# Tuning a nanobody against elongation factor Ts

A phenylalanine on a helix of elongation factor Ts offers its aromatic ring to a binder, in a site it shares with a methionine, an isoleucine and several polar and charged residues. This target comes from the Bacteroidota/Chlorobiota group, and the binder is a nanobody. Every structure and binding outcome here comes from computation rather than experiment.

Target sequence: MHPGNKLASLVGFNLSSVDNIEDIGKNIAMQIAAMNPLGLNEADITQDIIDKEVEIGKDLARQEGKPEEMLEKIAMGRLKKFFKENTLINQTYIKDSKKTVMQYLKDANTDLRIGSFKRVSLG

Starting nanobody: QVQLQESGGGLVQAGGSLRLSCAASGRTDSLKVMGWFRQAPGKEREFVAAVYLSIDYTYNADSVKGRFTISRDNAKNTVSLQMNSLKPEDTAVYYCAASRGLQVRLPSFAYWGQGTQVTVSS

Modelled complex:
């Protein structure tokens, strides 16, 4: 959660009868507000966004003088980091840096999944 | 232009394991992603797992995480799906798929194998 900003976040789960589901929901909502994921997982990241990130990565590597044959691999490494930072389930969980959000959900219930989420800036 | 050939399907008891393999041939040098989809009778084809070929980064569907592992074999343009702790609900035709793009949604995959049957008996 970003102090000093008016943000709201909502999360929907596939299950409702999981122990402590209200607390889990609050923790995930805080994650979403603080870390601003672009999507739930890699499949949620659009082709347009992926293409732009890959081209940025190639351009940066070229400016650093990297050989043409290395540009794609370097850009793909940056894309891997992009997925980790910008997809909810792959993000490092802000309340326990030893876990990803996916690991946190699995620890609570192996069948628990996030179905959808929204992040809204108020104001 | 690109041909995909699956192998390794079959009949297995619940709790057992299978390893599927997929070899790509033809114009494969521009492929960026390979993966697996499955289709059970009466259901839509669903994503199982994918690997980004240039960096061996993998993405698994939530329904198979912890049980299935996709990997790129040392053989050129070959991927495998190790399926452990199989359940009757994993029964489906498993399709190898490939894409020249980086998105992992079903419409992004232009190349498909003919499929291999996996049947998990109780």
């Amino acid at each position: 959660m970003h102090p000093g900003n008016k943000l709201a976040s909502l999360v929907g789960f596939n299950l409702s009868s999981v122990d402590n589901i209200e607390d889990i929901g609050k923790n995930i909502a805080m994650q979403i507000a603080a870390m601003n994921p672009l999507g739930l997982n890699e499949a949620d990241i659009t082709q347009d966004i992926i293409d732009k990130e890959v081209e940025i990565g190639k351009d940066l590597a070229r400016q650093e003088g990297k050989p043409e044959e290395m540009l794609e691999k370097i850009a793909m490494g940056r894309l891997k980091k992009f997925f980790k930072e910008n997809t909810l389930i792959n993000q490092t969980y802000i309340k326990d840096s030893k876990k990803t959000v996916m690991q946190y959900l699995k620890d609570a219930n192996t069948d628990l999944r996030i179905g959808s989420f929204k992040r809204v800036s108020l104001g | 232009q690109v041909q995909l050939q699956e192998s390794g399907g079959g009949l297995v008891q619940a709790g057992g394991s299978l390893r599927l393999s997929c070899a790509a041939s033809g114009r494969t040098d521009s492929l960026k992603v390979m993966g697996w989809f499955r289709q059970a009778p009466g259901k839509e084809r669903e994503f199982v797992a994918a690997v980004y070929l240039s960096i061996d980064y993998t993405y698994n569907a939530d329904s198979v995480k912890g049980r299935f592992t996709i990997s790129r074999d040392n053989a050129k343009n070959t991927v495998s799906l190790q399926m452990n702790s199989l359940k009757p609900e994993d029964t489906a035709v498993y399709y190898c798929a490939a894409s020249r793009g980086l998105q992992v949604r079903l419409p992004s995959f232009a190349y498909w194998g003919q499929g291999t049957q996996v049947t998990v008996s109780s």

Numbering runs sequentially along each chain, not by an antibody scheme. At the start, the nanobody's CDR2 loop covers target Phe83, Met76, Lys80 and Asn41 to Ala43, while CDR3 reaches from target Ala43 to Ile50 and Met76. Each round applies one or two swaps to the best design so far and is judged against it.

Round 1. Y57H replaces a CDR2 tyrosine that hydrogen-bonds to target Glu42 and rests against Glu42, Lys80 and Phe83. The predicted consequence for complex formation is little difference, so Tyr57 stays. Histidine keeps those contacts, and binder Asp56 gains a salt bridge to target Lys80. A smaller polar ring can apparently do the same job.

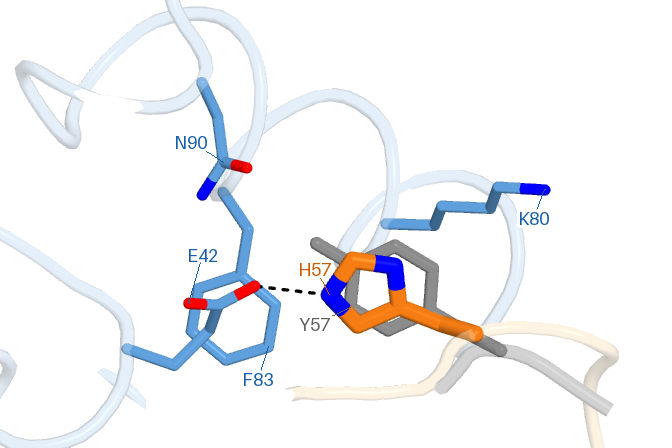
Y57H, with the old side chain gray, the new one orange, and target Glu42, Lys80 and Phe83 blue. Here and below, any dashes link polar atoms that lie close in one sampled model; only those that persist from model to model count as bonds in the text.

Round 2. L102V shortens a CDR3 leucine that lies against target Ile50 and Met76. Probably, this leaves the nanobody binding far less tightly, and it is dropped. The model cannot place the variant reliably. Valine may be too short to bridge these hydrophobic residues.

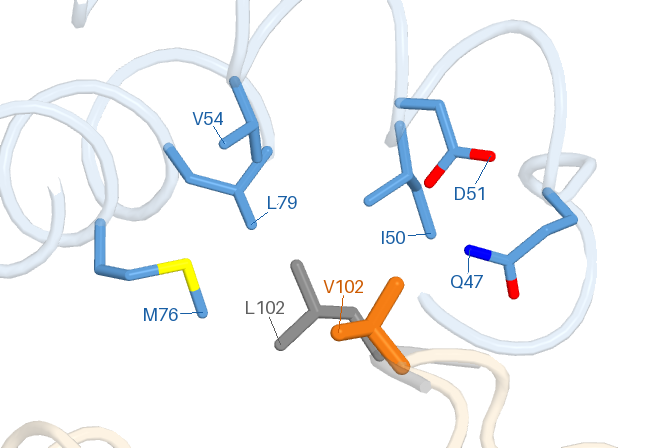
L102V beside target Ile50, Met76 and Leu79.

Round 3. Y59E changes a CDR2 tyrosine that hydrogen-bonds to target Asn41 and covers Asn41, Glu42 and Ala43. Given this swap, the model expects greatly diminished binding, so Tyr59 stays. No dependable arrangement emerges. Glutamate removes the ring's packing surface and may also be repelled by target Glu42.

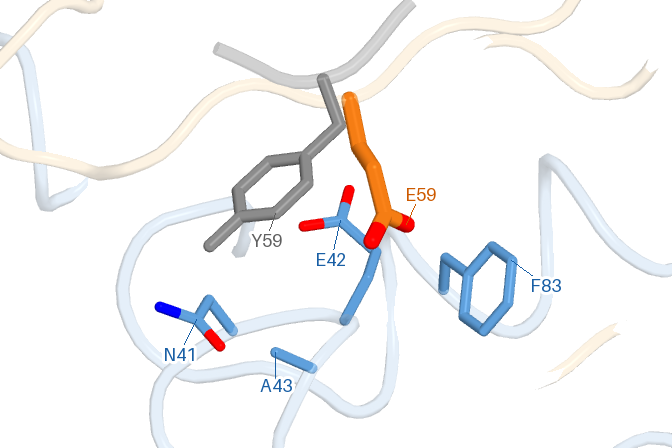
Y59E beside target Asn41, Glu42 and Ala43.

Round 4. Q103E alters a CDR3 glutamine that hydrogen-bonds to the backbone of target Ile45, touches Thr46 and Ile50, and bonds to Gln47 through its own backbone. With this swap, predicted binding goes up, and Glu103 is carried forward. It lies against target Thr46 and Gln47 and hydrogen-bonds to the Gln47 backbone. Binder Leu102 gains a backbone hydrogen bond to target Gln47, and binder Ile55 now touches target Lys80. A carboxylate is a strong acceptor for backbone NH groups, which may explain the gain.

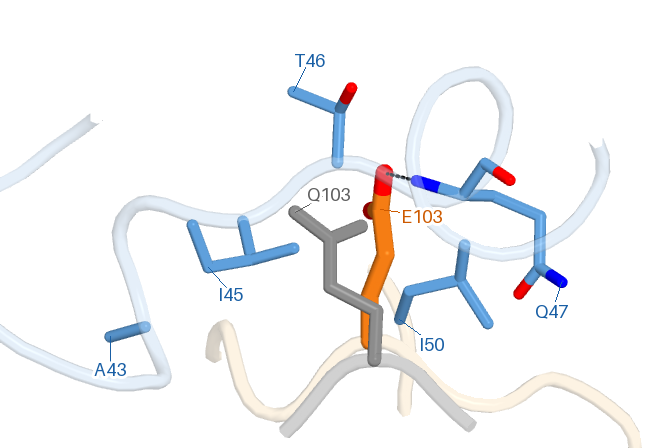
Q103E beside target Ile45, Thr46, Gln47 and Ile50.

Round 5. I55Y enlarges a CDR2 isoleucine that touches target Met76 and Lys80 and hydrogen-bonds to Lys80 through its own backbone. The computed consequence for complex formation is a large loss, and Ile55 stays. The variant's placement is uncertain, but tyrosine may be too bulky this close to the target helix.

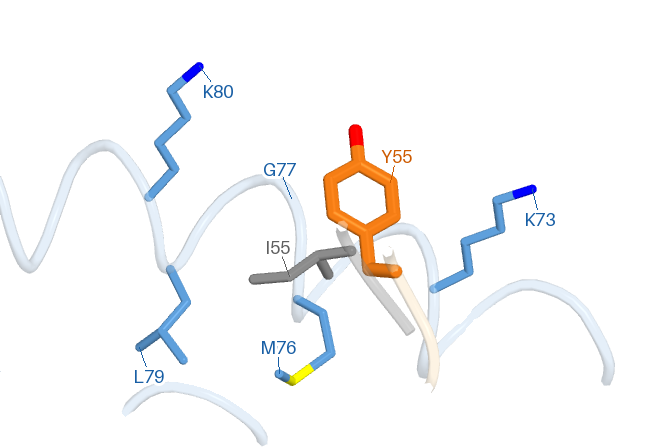
I55Y beside target Met76, Gly77 and Lys80.

Round 6. Y59N puts a small amide in place of the binder tyrosine covering target Asn41 to Ala43. The model suggests a much looser complex, so the swap is discarded. No clear binding geometry results. Since neutral asparagine also fails, losing the ring seems a better explanation at this position than charge alone.

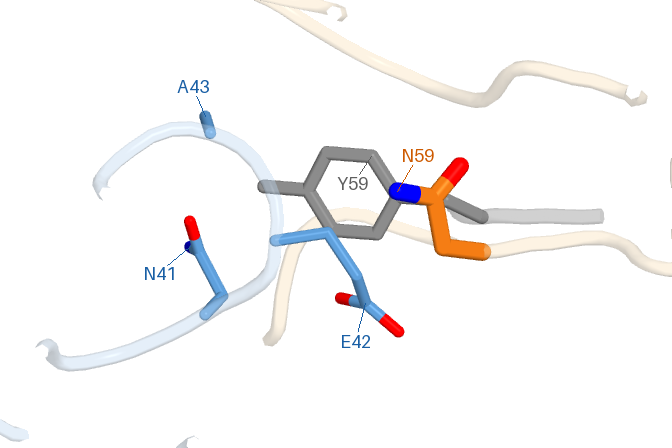
Y59N beside target Asn41, Glu42 and Ala43.

Round 7. Y57F/R105F removes the binder hydroxyl bonded to target Glu42 and replaces a CDR3 arginine that now only grazes target Ala43. Given the pair, expected binding is sharply diminished, and neither is kept. The complex cannot be modelled with confidence. The missing hydrogen bond or an exposed hydrophobic ring at binder position 105 could be responsible, but the effects cannot be separated.

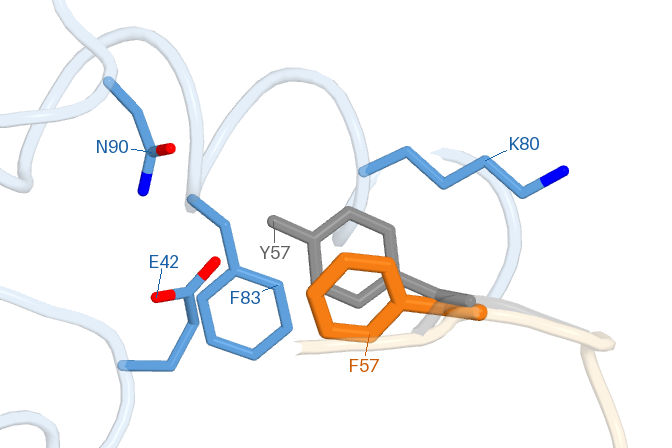
Y57F laid onto the earlier design's pose, beside target Glu42, Lys80 and Phe83.

Round 8. S54D adds a negative charge at a CDR2 serine that only brushes target Met76. Once it is applied, computed binding goes up, and Asp54 joins Glu103 in the best design so far. Aspartate makes the same marginal contact, so the contacts do not explain the gain.

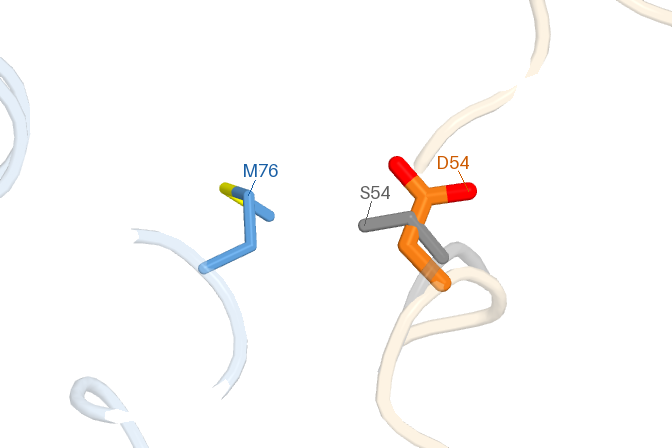
S54D beside target Met76.

Round 9. I55E places an acid where the binder's isoleucine meets target Met76 and Lys80. The predicted effect on complex formation is a heavy loss, and Ile55 is retained. The model settles on no reliable arrangement, despite the prospect of a salt bridge to the lysine. Together with I55Y, this suggests a need for a compact nonpolar side chain.

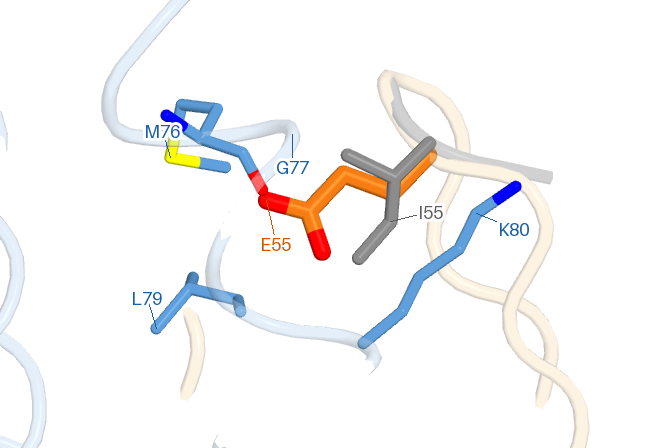
I55E laid onto the earlier design's pose, beside target Met76 and Lys80.

Round 10. Y52W/G101K changes a CDR2 tyrosine resting on target Phe83 and a CDR3 glycine that skims target Gln47. The pair is predicted to leave the nanobody binding more tightly, and both are carried forward. Trp52 reaches target Glu42 as well as Phe83, while Lys101 still hardly meets Gln47. Binder Lys32 regains a salt bridge with target Glu72 seen in the starting design, and binder Arg105 loses contact with target Ala43. The broader ring plausibly helps, but neither swap can take the credit alone.

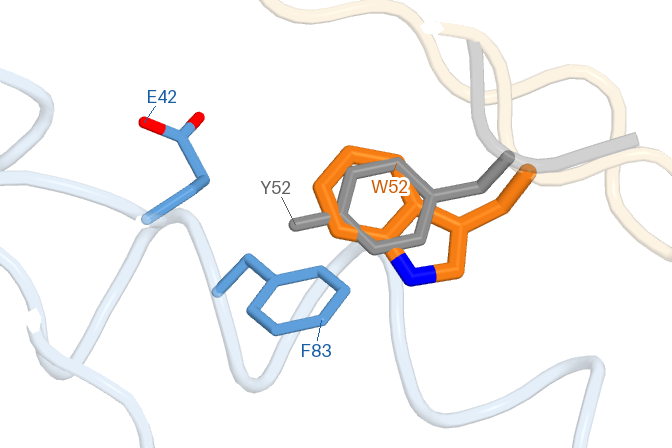
Y52W beside target Glu42 and Phe83.

Round 11. Y57A/E103L removes the binder ring that meets target Glu42, Lys80, Phe83 and Lys84, along with the carboxylate bonded to the target's Gln47 backbone. Given both swaps, the model expects much weaker binding, and they are dropped. There is no trustworthy structure to inspect. Neither new side chain can hydrogen-bond, and alanine offers little packing, so either swap could be at fault.

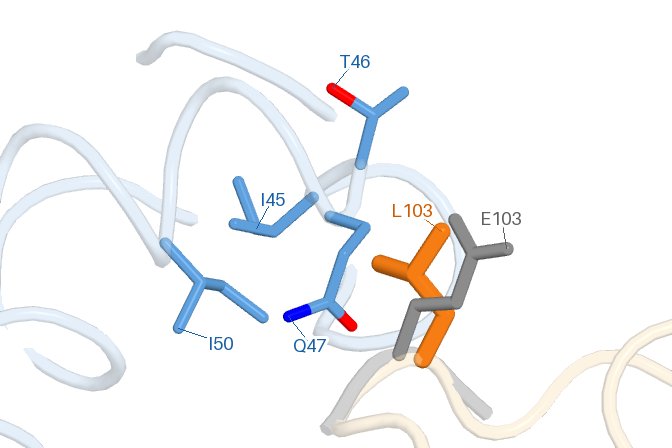
E103L laid onto the earlier design's pose, beside target Thr46, Gln47 and Ile50.

Round 12. K101E reverses the charge of the CDR3 lysine at the fringe of target Gln47. With this swap, predicted binding goes far down, so Lys101 stays. Glutamate actually sits more closely against Gln47, so the contacts do not account for the loss. Longer-range repulsion from the target's acidic residues or binder Glu103 is one possibility.

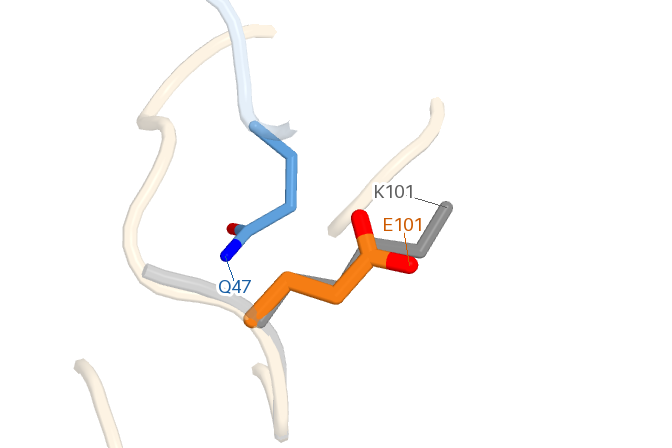
K101E beside target Gln47.

Round 13. D54S restores serine where the binder's aspartate lightly touches target Met76. The modelled consequence for complex formation is essentially no difference, and Asp54 remains. Serine's contact is equally faint. The benefit seen in round 8 may depend on the surrounding sequence, which has since changed.

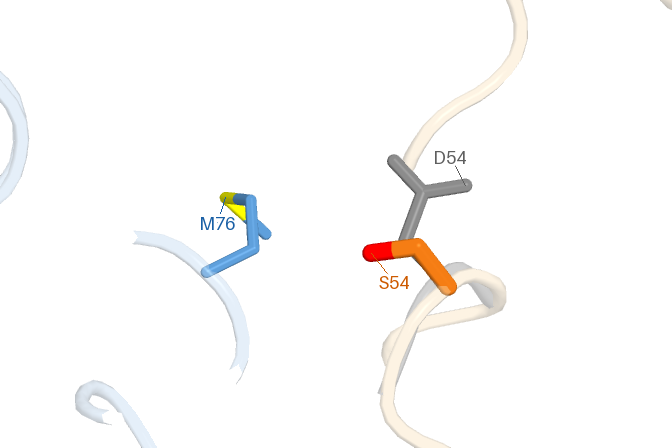
D54S beside target Met76.

Round 14. K101G/L102N removes the binder lysine near target Gln47 and the leucine spanning target Ile50 and Met76. Probably, the pair leaves the nanobody binding less tightly, and it is set aside. Gly101 only grazes Gln47, while Asn102 keeps the backbone hydrogen bond to Gln47 and the Ile50 contact but loses Met76. Reduced hydrophobic packing is a likely cause, though the missing lysine may contribute.

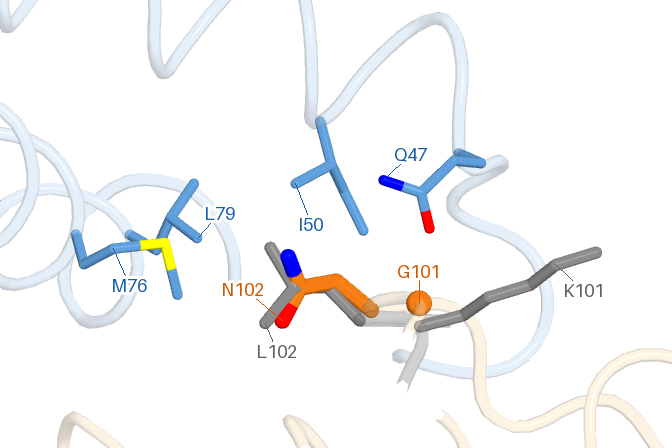
K101G/L102N beside target Gln47, Ile50 and Met76.

Round 15. L102F puts an aromatic ring in place of that same leucine against target Ile50 and Met76. Given this swap, the model expects diminished binding, so Leu102 stays. Phenylalanine keeps the leucine's contacts and also leans on target Gln47, while binder Arg105 gains a hydrogen bond to the target's Ala43 backbone and a salt bridge to Asp44. These additions do not explain a loss. Leucine may simply fit the space best.

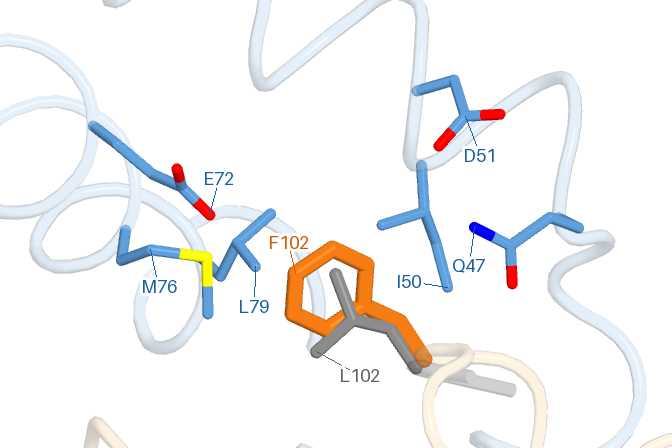
L102F beside target Gln47, Ile50 and Met76.

Round 16. Y59R brings a positive charge to where the binder's tyrosine covers target Asn41, Glu42 and Ala43. If it is applied, predicted binding falls steeply, so Tyr59 is kept. The variant finds no convincing placement, even with an acidic partner nearby. Acidic, neutral and basic replacements all fail, which points to the tyrosine's flat ring and hydroxyl.

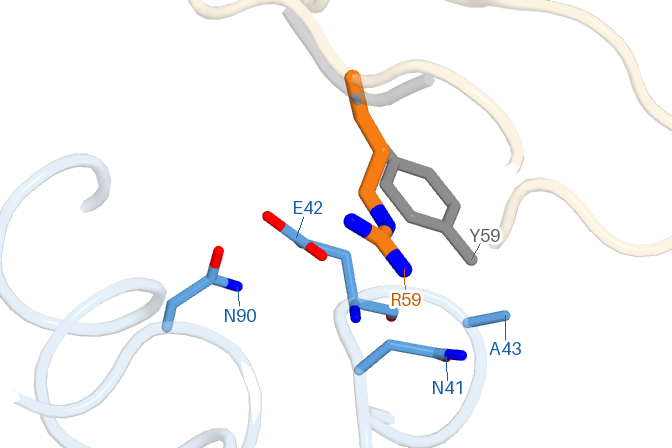
Y59R laid onto the earlier design's pose, beside target Asn41, Glu42 and Ala43.

Round 17. W52L replaces the binder tryptophan lying against target Glu42 and Phe83. The predicted consequence for complex formation is a large loss, and Trp52 stays. Leucine reaches only Phe83. Binder Val104 picks up target Glu42, but binder Tyr59 loses target Ala43. A broad aromatic side chain probably fills this space better and may support its neighbours.

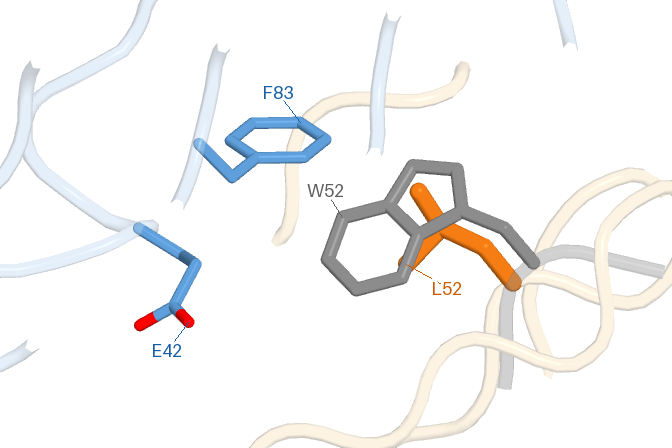
W52L beside target Glu42 and Phe83.

Round 18. K101R exchanges the binder lysine that brushes target Gln47 for another basic residue. This probably leaves the nanobody binding about as tightly, so Lys101 stays. Arginine rests against Gln47, as glutamate does in round 12 with a very different result. Charge therefore seems to matter more here than that contact.

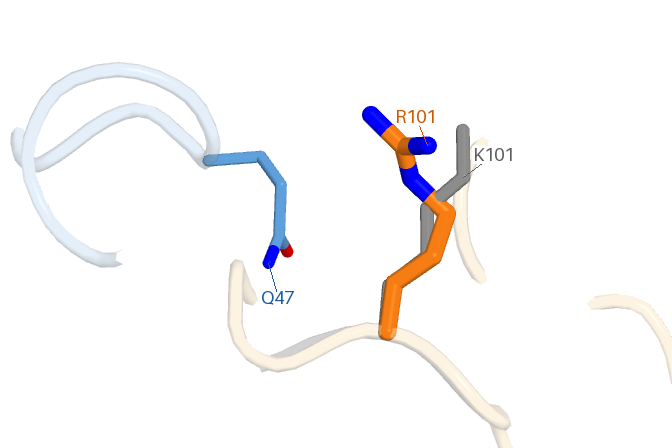
K101R beside target Gln47.

The best design overall carries Y52W/S54D/G101K/Q103E. It is predicted to bind far better than the starting nanobody, and its interface is modelled with confidence.

Final nanobody: QVQLQESGGGLVQAGGSLRLSCAASGRTDSLKVMGWFRQAPGKEREFVAAVWLDIDYTYNADSVKGRFTISRDNAKNTVSLQMNSLKPEDTAVYYCAASRKLEVRLPSFAYWGQGTQVTVSS

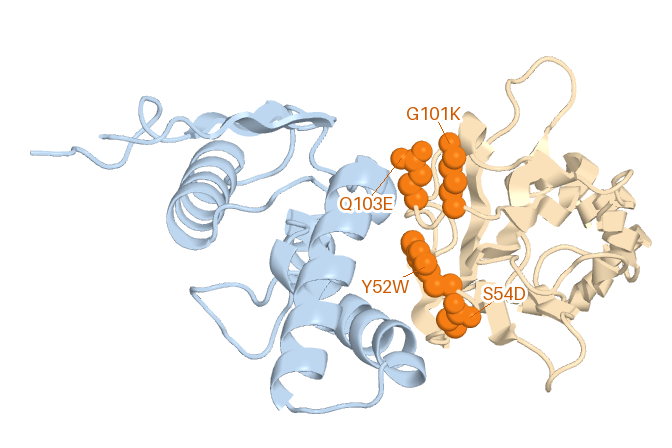
The final complex, with the target pale blue, the binder pale orange and the side chains of Y52W/S54D/G101K/Q103E as orange spheres.

What does this target want from a binder? Over target Phe83 and Asn41 to Ala43, the predictions favor a set of CDR2 aromatics: a broad ring such as tryptophan at binder position 52, a ring that can hydrogen-bond to target Glu42 at 57 (tyrosine or histidine), and tyrosine at 59. Against target Met76 and Ile50, they favor medium-sized aliphatic side chains, with binder Ile55 on the methionine and Leu102 bridging both.

Near target Gln47, the predictions favor glutamate at binder position 103 to engage the backbone, and lysine or arginine at 101. Position 54 accepts aspartate or serine in the final setting. They argue against removing the rings at 52 and 59, placing tyrosine or an acid at 55, making 102 shorter or bulkier, and putting a negative charge at 101. Trading a well-packed side chain for a possible salt bridge is disfavored at both 55 and 59.